Mutational trials of a minibinder against a gammaproteobacterial methyltransferase

The target was a methyltransferase from Gammaproteobacteria.

Target sequence: MHRSMNDYDDLPDAEVFEEFYKIVRQIPKGKVASYGQIAKMANYPEDARRVGHALAALEDSEVPWHRVVTASGKIAMPTRPHLRDRQRDLLLQEGVEFIDEYQVHMQRYDWQVQQVQADLFG

Starting binder sequence: SIPNKAWAEVFRLGDNTFNSIIFLKLSKKFARKLKRALKKSKDENPGFEKIIKALKKSKGVRIKVPITFKNGKEAEELIKQLKKIFKKIQ

Co-folded model of the target and the binder:
Amino acid sequence: MHRSMNDYDDLPDAEVFEEFYKIVRQIPKGKVASYGQIAKMANYPEDARRVGHALAALEDSEVPWHRVVTASGKIAMPTRPHLRDRQRDLLLQEGVEFIDEYQVHMQRYDWQVQQVQADLFG
Amino acid sequence: SIPNKAWAEVFRLGDNTFNSIIFLKLSKKFARKLKRALKKSKDENPGFEKIIKALKKSKGVRIKVPITFKNGKEAEELIKQLKKIFKKIQ
């Protein structure tokens, strides 16, 4: 039986995680991106949850996990206050402003990726 | 019973390169037509060869073809040329 590589859904989790990390490394200092945006840019547009898993699997890493927030800009770790406070501190050090105790001013600090989408049938 | 779908997404990255990703969800019949049309025009764009190779390797109907460009004009030209081909074989 000849095995076929036919789409991105067939990749192992470790390779998918690395695709997410490659995008997260590109978030500029002082900017943030949502889990959904990372998933989309890595070609897994419905898989924001797996982005969260990939970031949780980081231990000692240079990947700027602190620059990833929810779509509304919230730091989504209510059961892990030490990590939540650390993420907030790291973002504050980068000049990111908050509109609420744990919510980033997304209109100002959302990573504005220059993007073109084109339907090839249209 | 899902109809054919194909689209491109182009992201400008921090090092001023452009990550162009061609997504194809095609029936086997349409994929064969597309491969034939691309082979006929393969000298028009170097990105066509990457798409042809992906179509040859895939037995499925969902493929992505990442193509990195150093400027946005190259990415726009690929998209224009692909739209023309898709309209012709549609």

All structures and effects described here were computed, and none was confirmed by experiment.

Trial 1. The complex formed with the binder bearing F23L was predicted to be looser than with the starting design. Binder F23, in the second strand, had made no consistent contact with the target, and the leucine variant could not be placed on the target with confidence. The contacts did not explain the loss, and the mutation was dropped.

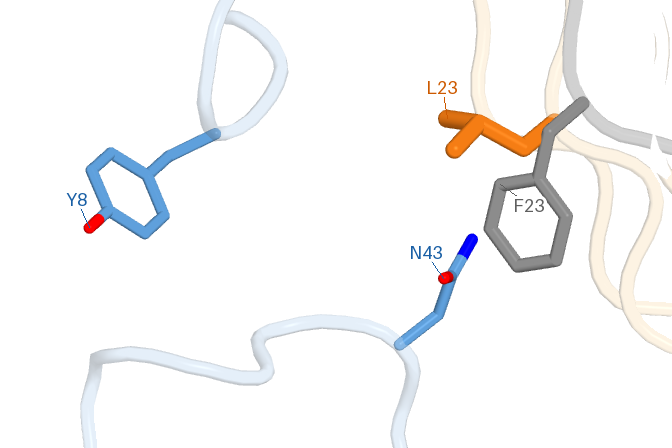
F23L near target Y8 and N43, with the old side chain in gray, the new one in orange and target residues in blue. Dashes in these pictures mark polar contacts in a single prediction; the description keeps to bonds found in a majority of the models.

Trial 2. As a result of N4D+F11L+L13M+F23Y, predicted affinity fell. In the starting binder, loop residue N4 had rested against target F121, first-strand F11 had lain against target M41 and Q115, and L13 had grazed target Q26. No reliable binding mode emerged for the variant. Removing the ring at position 11 may have cost nonpolar contact, but no mutation could be singled out, and none was kept.

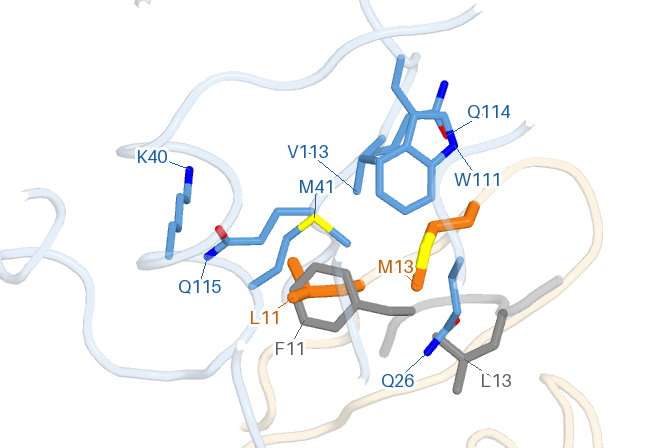
F11L and L13M with target Q26, M41, W111 and Q115.

Trial 3. With W7K+R12K+R62K+I79L introduced, the computed verdict for binding was impairment. Binder R12 had formed a main-chain hydrogen bond with target Q114, and I79, in the third helix, had contacted target A118. Binder W7 had only brushed target A118, D119 and L120, while R62 had no lasting contact. The variant's placement was uncertain, so the cause could not be traced, and the starting design was retained.

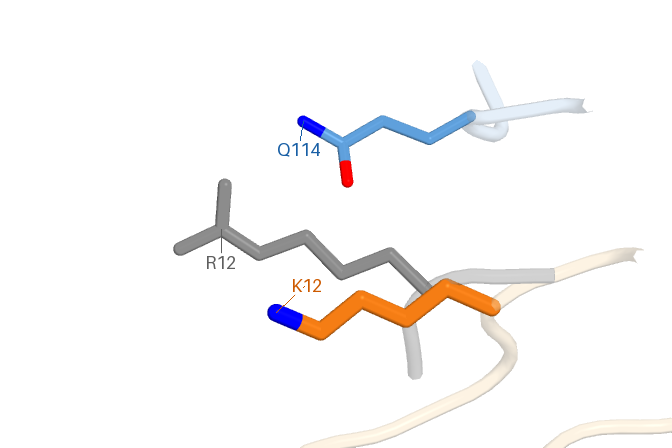
R12K beside target Q114.

Trial 4. W7F was expected to weaken the complex. The binder's first-strand tryptophan had made only marginal contact with target A118, D119 and L120, yet with phenylalanine there the binder had no dependable position on the target. The larger indole may have supported the strand in a way the contacts did not show. W7 was kept.

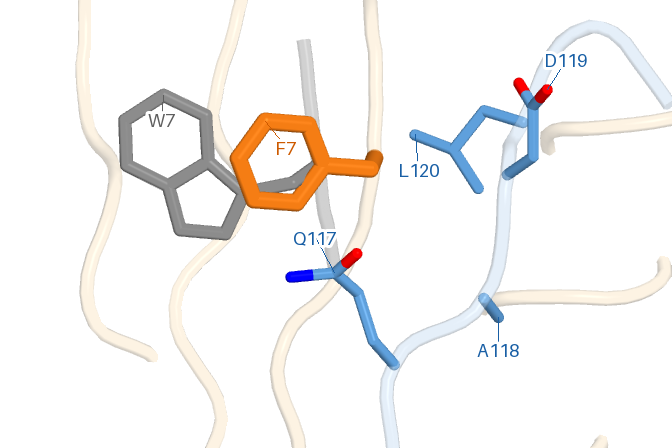
W7F alongside target Q117, A118, D119 and L120.

Trial 5. V10H was judged unfavorable for predicted binding. Binder V10 had been hydrogen-bonded through its main chain to target V116, as part of a pairing between the binder's first strand and the target's C-terminal strand. The histidine variant gave no trustworthy model of the complex. Since β-branched residues favor extended strands, histidine may have supported this pairing less well, and it was rejected.

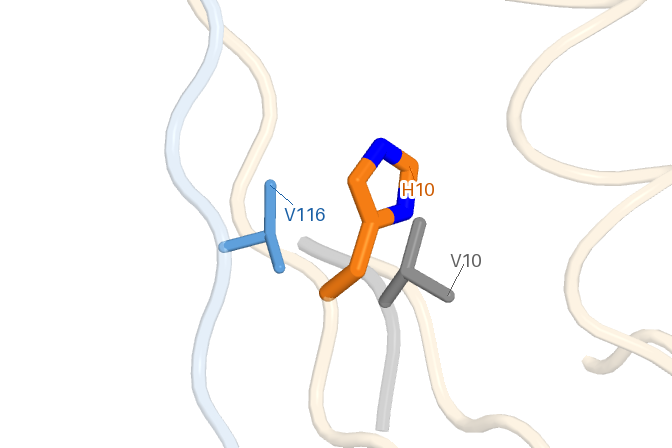
V10H opposite target V116.

Trial 6. The complex with the binder bearing N19R was predicted to be tighter than with the starting design. In the binder's second strand, N19 had not engaged the target consistently. The arginine formed a salt bridge with target E19, lay against target I23 and hydrogen-bonded to the backbone of target M41. Its length and positive charge apparently let it reach partners that asparagine could not. Elsewhere, binder L13 gained contact with target W111, and binder I79 moved from target A118 to L120. This became the best design so far.

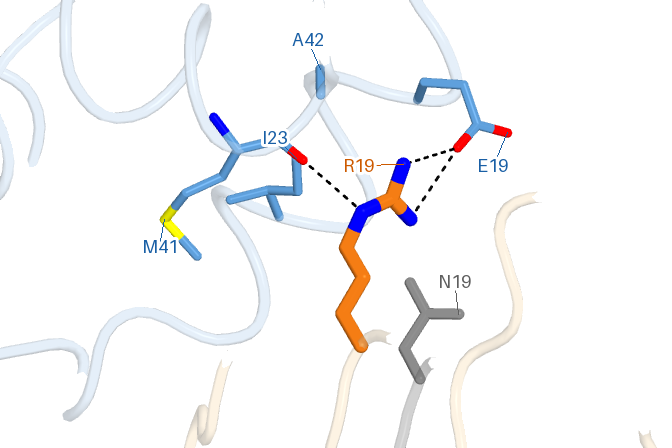
N19R with target E19, I23, M41 and A42.

Trial 7. A6F+I22Y+F23S+F86M brought a loss of computed affinity relative to the best design so far. Binder F6 kept the alanine's contacts and added a main-chain hydrogen bond to target F121. However, S23 gave up the contacts that F23 now made with target Y8 and N43, and Y22 lost a faint one with target L120. In the third helix, M86 still reached target F121 but not L120, from which binder L82 also withdrew. The lost packing may have outweighed the added bond, and the set was discarded.

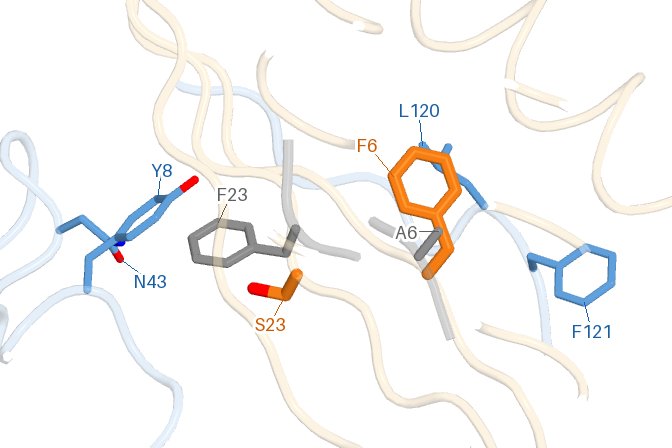
A6F and F23S with target Y8, N43, L120 and F121.

Trial 8. When F11Y+R12K+V61P+K64R was introduced, the prediction for binding was improvement. Binder Y11 preserved the ring's contacts with target M41, V113 and Q115, and K12 kept the main-chain bond to target Q114 while also leaning against that residue. Loop residue P61 only skimmed target D7. In the third strand, K64 had contacted target N43 and Y44 and bonded to the N43 backbone, whereas R64 contacted target M5 and N43 and bonded to the N43 side chain. Binder R19 also gained a hydrogen bond to the backbone of target A42. Credit could not be divided, and all four mutations were carried forward.

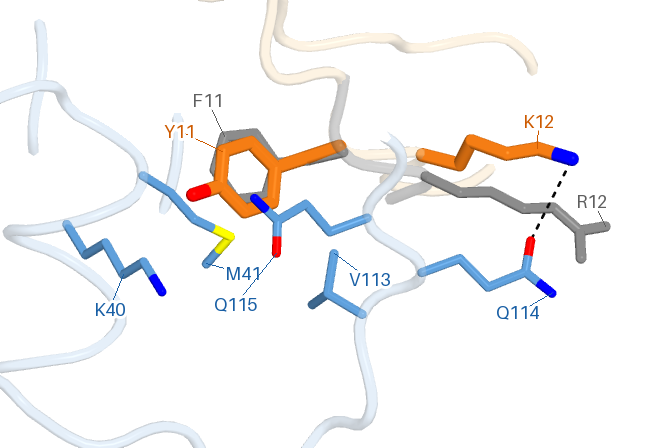
F11Y and R12K with target M41, V113, Q114 and Q115.

Trial 9. W7N+E9F was expected to weaken the complex severely. Binder N7, like the tryptophan, made only glancing contact with target A118 to L120. Binder E9 had hydrogen-bonded to target Q117, whereas F9 lay against target N43 and Q117 with no polar group to offer their amides. Binder R19 also lost its hold on target A42. Either mutation could have been responsible, and neither was kept.

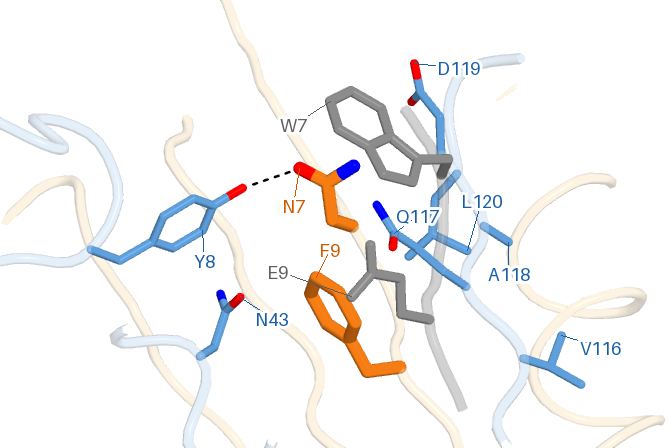
E9F and W7N with target N43 and Q117 to L120.

Trial 10. V10T+R62S was judged favorable for predicted binding. Binder T10, β-branched like valine, kept the main-chain bond to target V116 but no longer packed against it. In a binder loop, R62 had bonded through its backbone to target D7, whereas S62 merely brushed target N6. Contacts were lost rather than gained, so they did not account for the improvement. Both mutations entered the best design so far.

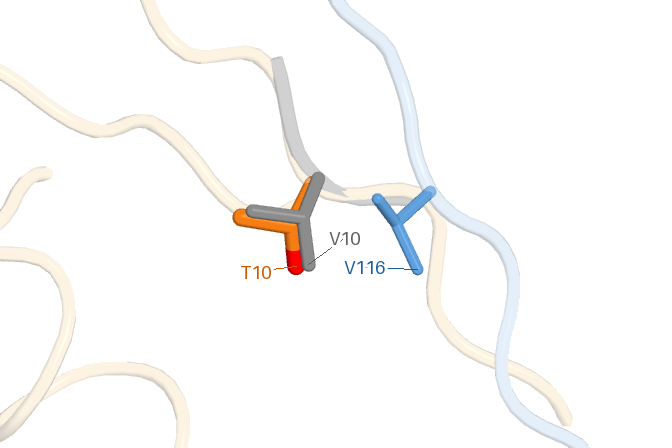
V10T opposite target V116.

Trial 11. The complex with the binder bearing G14S+I63L was predicted to be about as tight as with the best design so far. Binder G14, in the first strand, had only grazed target Q26. Serine rested against Q26 and hydrogen-bonded to it, and binder D15 bonded to it too, but binder L13 lost contact with target W111. Position 63 stayed at the fringe, near target N6. The polar gains may have been offset by the nonpolar loss, and the pair was not adopted.

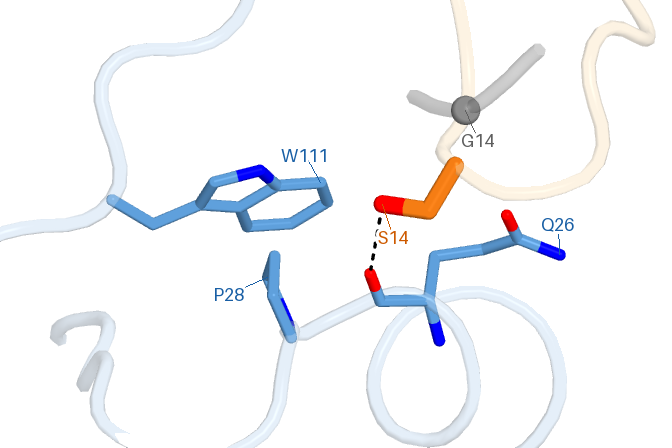
G14S with target Q26, P28 and W111.

Trial 12. As a result of R64H, predicted affinity decreased. Binder R64 had hydrogen-bonded to target N43 through both its backbone and its side chain, and had lain against target N43 and P45. Histidine kept the side-chain bond but lost the backbone bond and that packing, contacting target N6 instead. The shorter, mostly uncharged ring probably could not lie along this loop as arginine did, and R64 was retained.

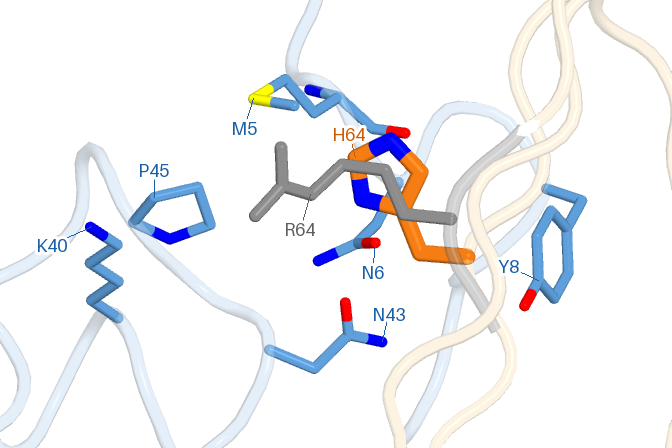
R64H with target N6, N43 and P45.

Trial 13. With E9T+A54P+S58Q+I63L introduced, the computed verdict for binding was improvement. Binder E9 had hydrogen-bonded to target Q115 and Q117, whereas T9 simply rested against Q115. The other sites were peripheral: second-helix P54 had no regular target contact, loop residue Q58 skimmed target M5, and L63 skimmed target N6. Binder L26 gained contact with target F121, while binder R64 lost its side-chain bond to target N43. Threonine's preference for strands may have helped, but the contacts gave no clear explanation. All four mutations were carried forward.

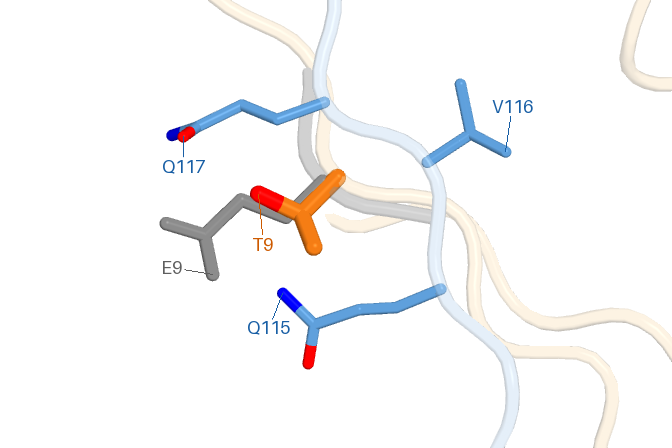
E9T facing target Q115, V116 and Q117.

Trial 14. R64L+F86I was expected to weaken the complex greatly. The binder shifted on the target, and L64 lay against target K22 and I23, having given up the arginine's backbone bond to target N43 and its contact with target P45. Binder I86 still reached target L120 and F121, as the phenylalanine had. Together with trial 12, this suggested that R64 helped to position the binder, although F86I could have contributed. Both mutations were dropped.

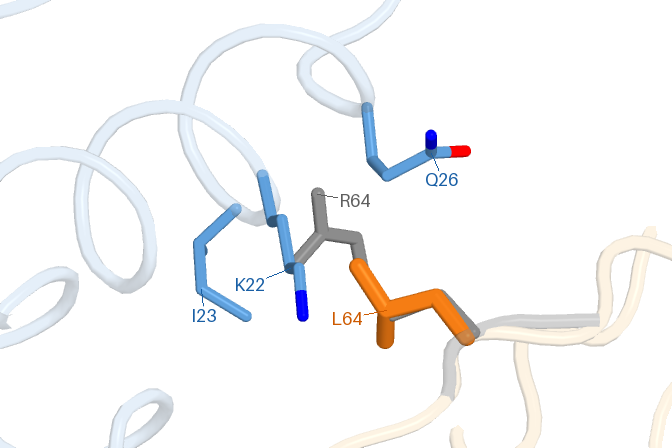
R64L with target K22, I23 and Q26, shown with the old binder superimposed on the new pose.

Trial 15. R19I was judged highly unfavorable for predicted binding. Binder R19 had formed a salt bridge with target E19, hydrogen-bonded to the backbones of target M41 and A42, and lain against target I23 and A42. Isoleucine made only faint contact with M41, and binder T17 lost its contact with target Q26. A short hydrocarbon side chain could supply neither the charge nor the hydrogen-bond donors, which probably explained the size of the loss. R19 was kept.

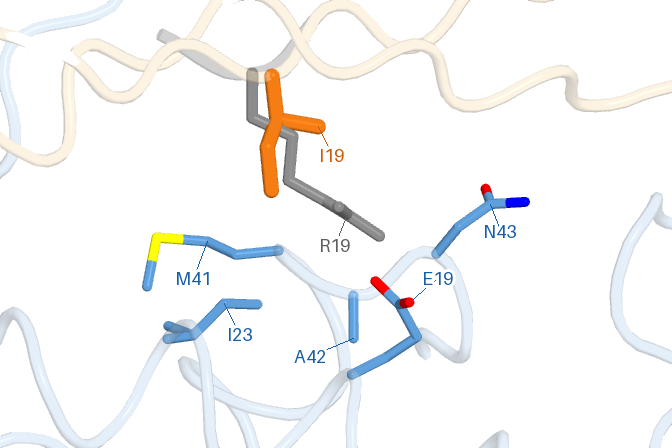
R19I with target E19, I23, M41 and A42.

Trial 16. The complex with the binder bearing W7F+T9E was predicted to be looser than with the best design so far. Binder F7 contacted target Q117, as the tryptophan now did. The restored glutamate moved the contact at position 9 from target Q115 to Q117 without recovering its earlier hydrogen bonds, and binder T17 parted from target Q26. Because W7F alone had been unfavorable in trial 4, the loss could not be assigned to T9E. Neither was adopted.

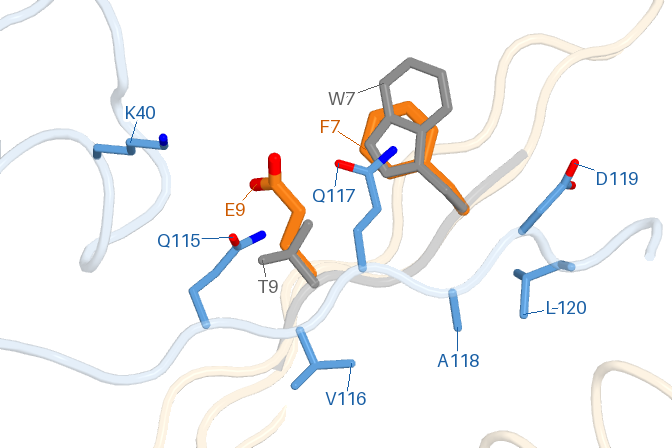
W7F and T9E along target Q115 to L120.

Trial 17. L13I led to a loss of computed affinity. In the binder's first strand, isoleucine reached the same target residues as leucine, namely Q26, M41 and W111. Elsewhere, binder T17 lost contact with target Q26, and binder Q90 with target F121. Branching closer to the backbone may have fitted this largely nonpolar site less well, although the local contacts showed no difference. L13 was retained.

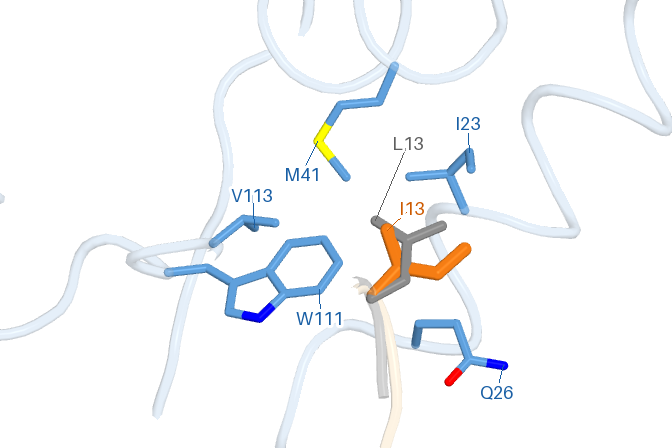
L13I among target Q26, M41 and W111.

Trial 18. When T9V was introduced, the prediction for binding was impairment. Binder V9 kept the contact with target Q115 and added one with Q117, while binder G14 and R64 gained hydrogen bonds to target Q26 and N43, respectively. The contacts therefore did not explain the decline. As the two residues have nearly the same shape, threonine's hydroxyl may simply have been better suited to lying beside the target's glutamines. T9 was kept.

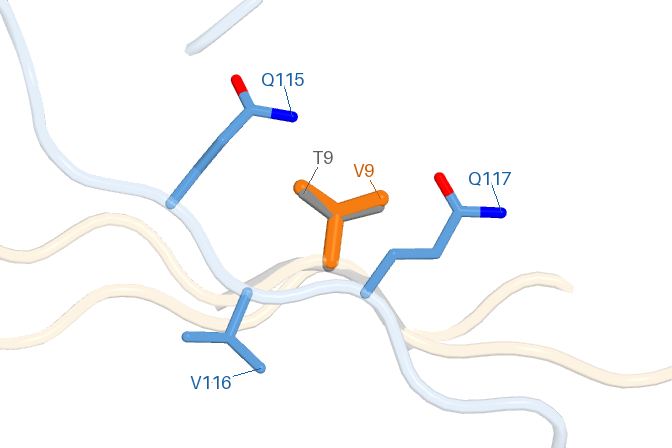
T9V facing target Q115, V116 and Q117.

Trial 19. W7Y+A8Y+L13S+L63M was expected to weaken the complex. Binder Y7 maintained the contact with target Q117, and binder Y8 kept its main-chain bond to target A118 while adding packing against A118 and L120. Binder S13 contacted and hydrogen-bonded to target W111 but no longer reached target Q26 or M41, which binder F18 now touched. Binder M63 had no persistent contact, and binder R64 lost its backbone bond to target N43. Shrinking position 13 was one plausible cause among several, and the set was rejected.

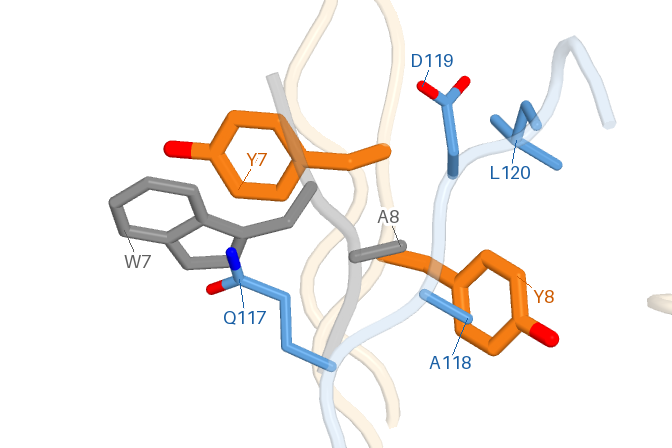
A8Y and W7Y along target Q117 to L120.

The best design overall was that of trial 13, which carried E9T+V10T+F11Y+R12K+N19R+A54P+S58Q+V61P+R62S+I63L+K64R. Its interface was modelled with confidence, and it was predicted to bind far better than the starting design.

Final binder sequence: SIPNKAWATTYKLGDNTFRSIIFLKLSKKFARKLKRALKKSKDENPGFEKIIKPLKKQKGPSLRVPITFKNGKEAEELIKQLKKIFKKIQ

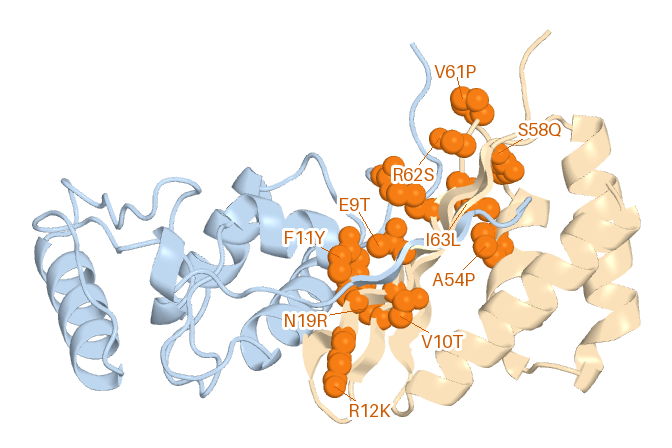
The whole final complex, with the target in pale blue, the binder in pale orange and side chains that differ from the start as orange spheres.

The predictions favored a binder that paired with the target's C-terminal segment, with binder A6, A8, T10 and K12 forming main-chain hydrogen bonds to target L120, A118, V116 and Q114, respectively. Along this strand they favored tryptophan at position 7 against target Q117, a small polar threonine at 9 beside target Q115, an aromatic ring at 11 over target M41, V113 and Q115, and leucine at 13 among target Q26, M41 and W111. Target L120 and F121 were covered mainly by nonpolar binder residues, including A6, L26, F30, L82 and F86, although none of these was tested alone.

The clearest preference was for arginine at binder position 19, long enough to pair with target E19 and donate hydrogen bonds to the backbone of target M41 and A42. Arginine was also favored at position 64, along target N43 and P45. The predictions argued against shorter, uncharged replacements for either arginine, and against histidine at 10 or leucine at 23. Even the conservative mutations W7F, T9V and L13I were disfavored, and added contacts alone did not guarantee better predicted binding.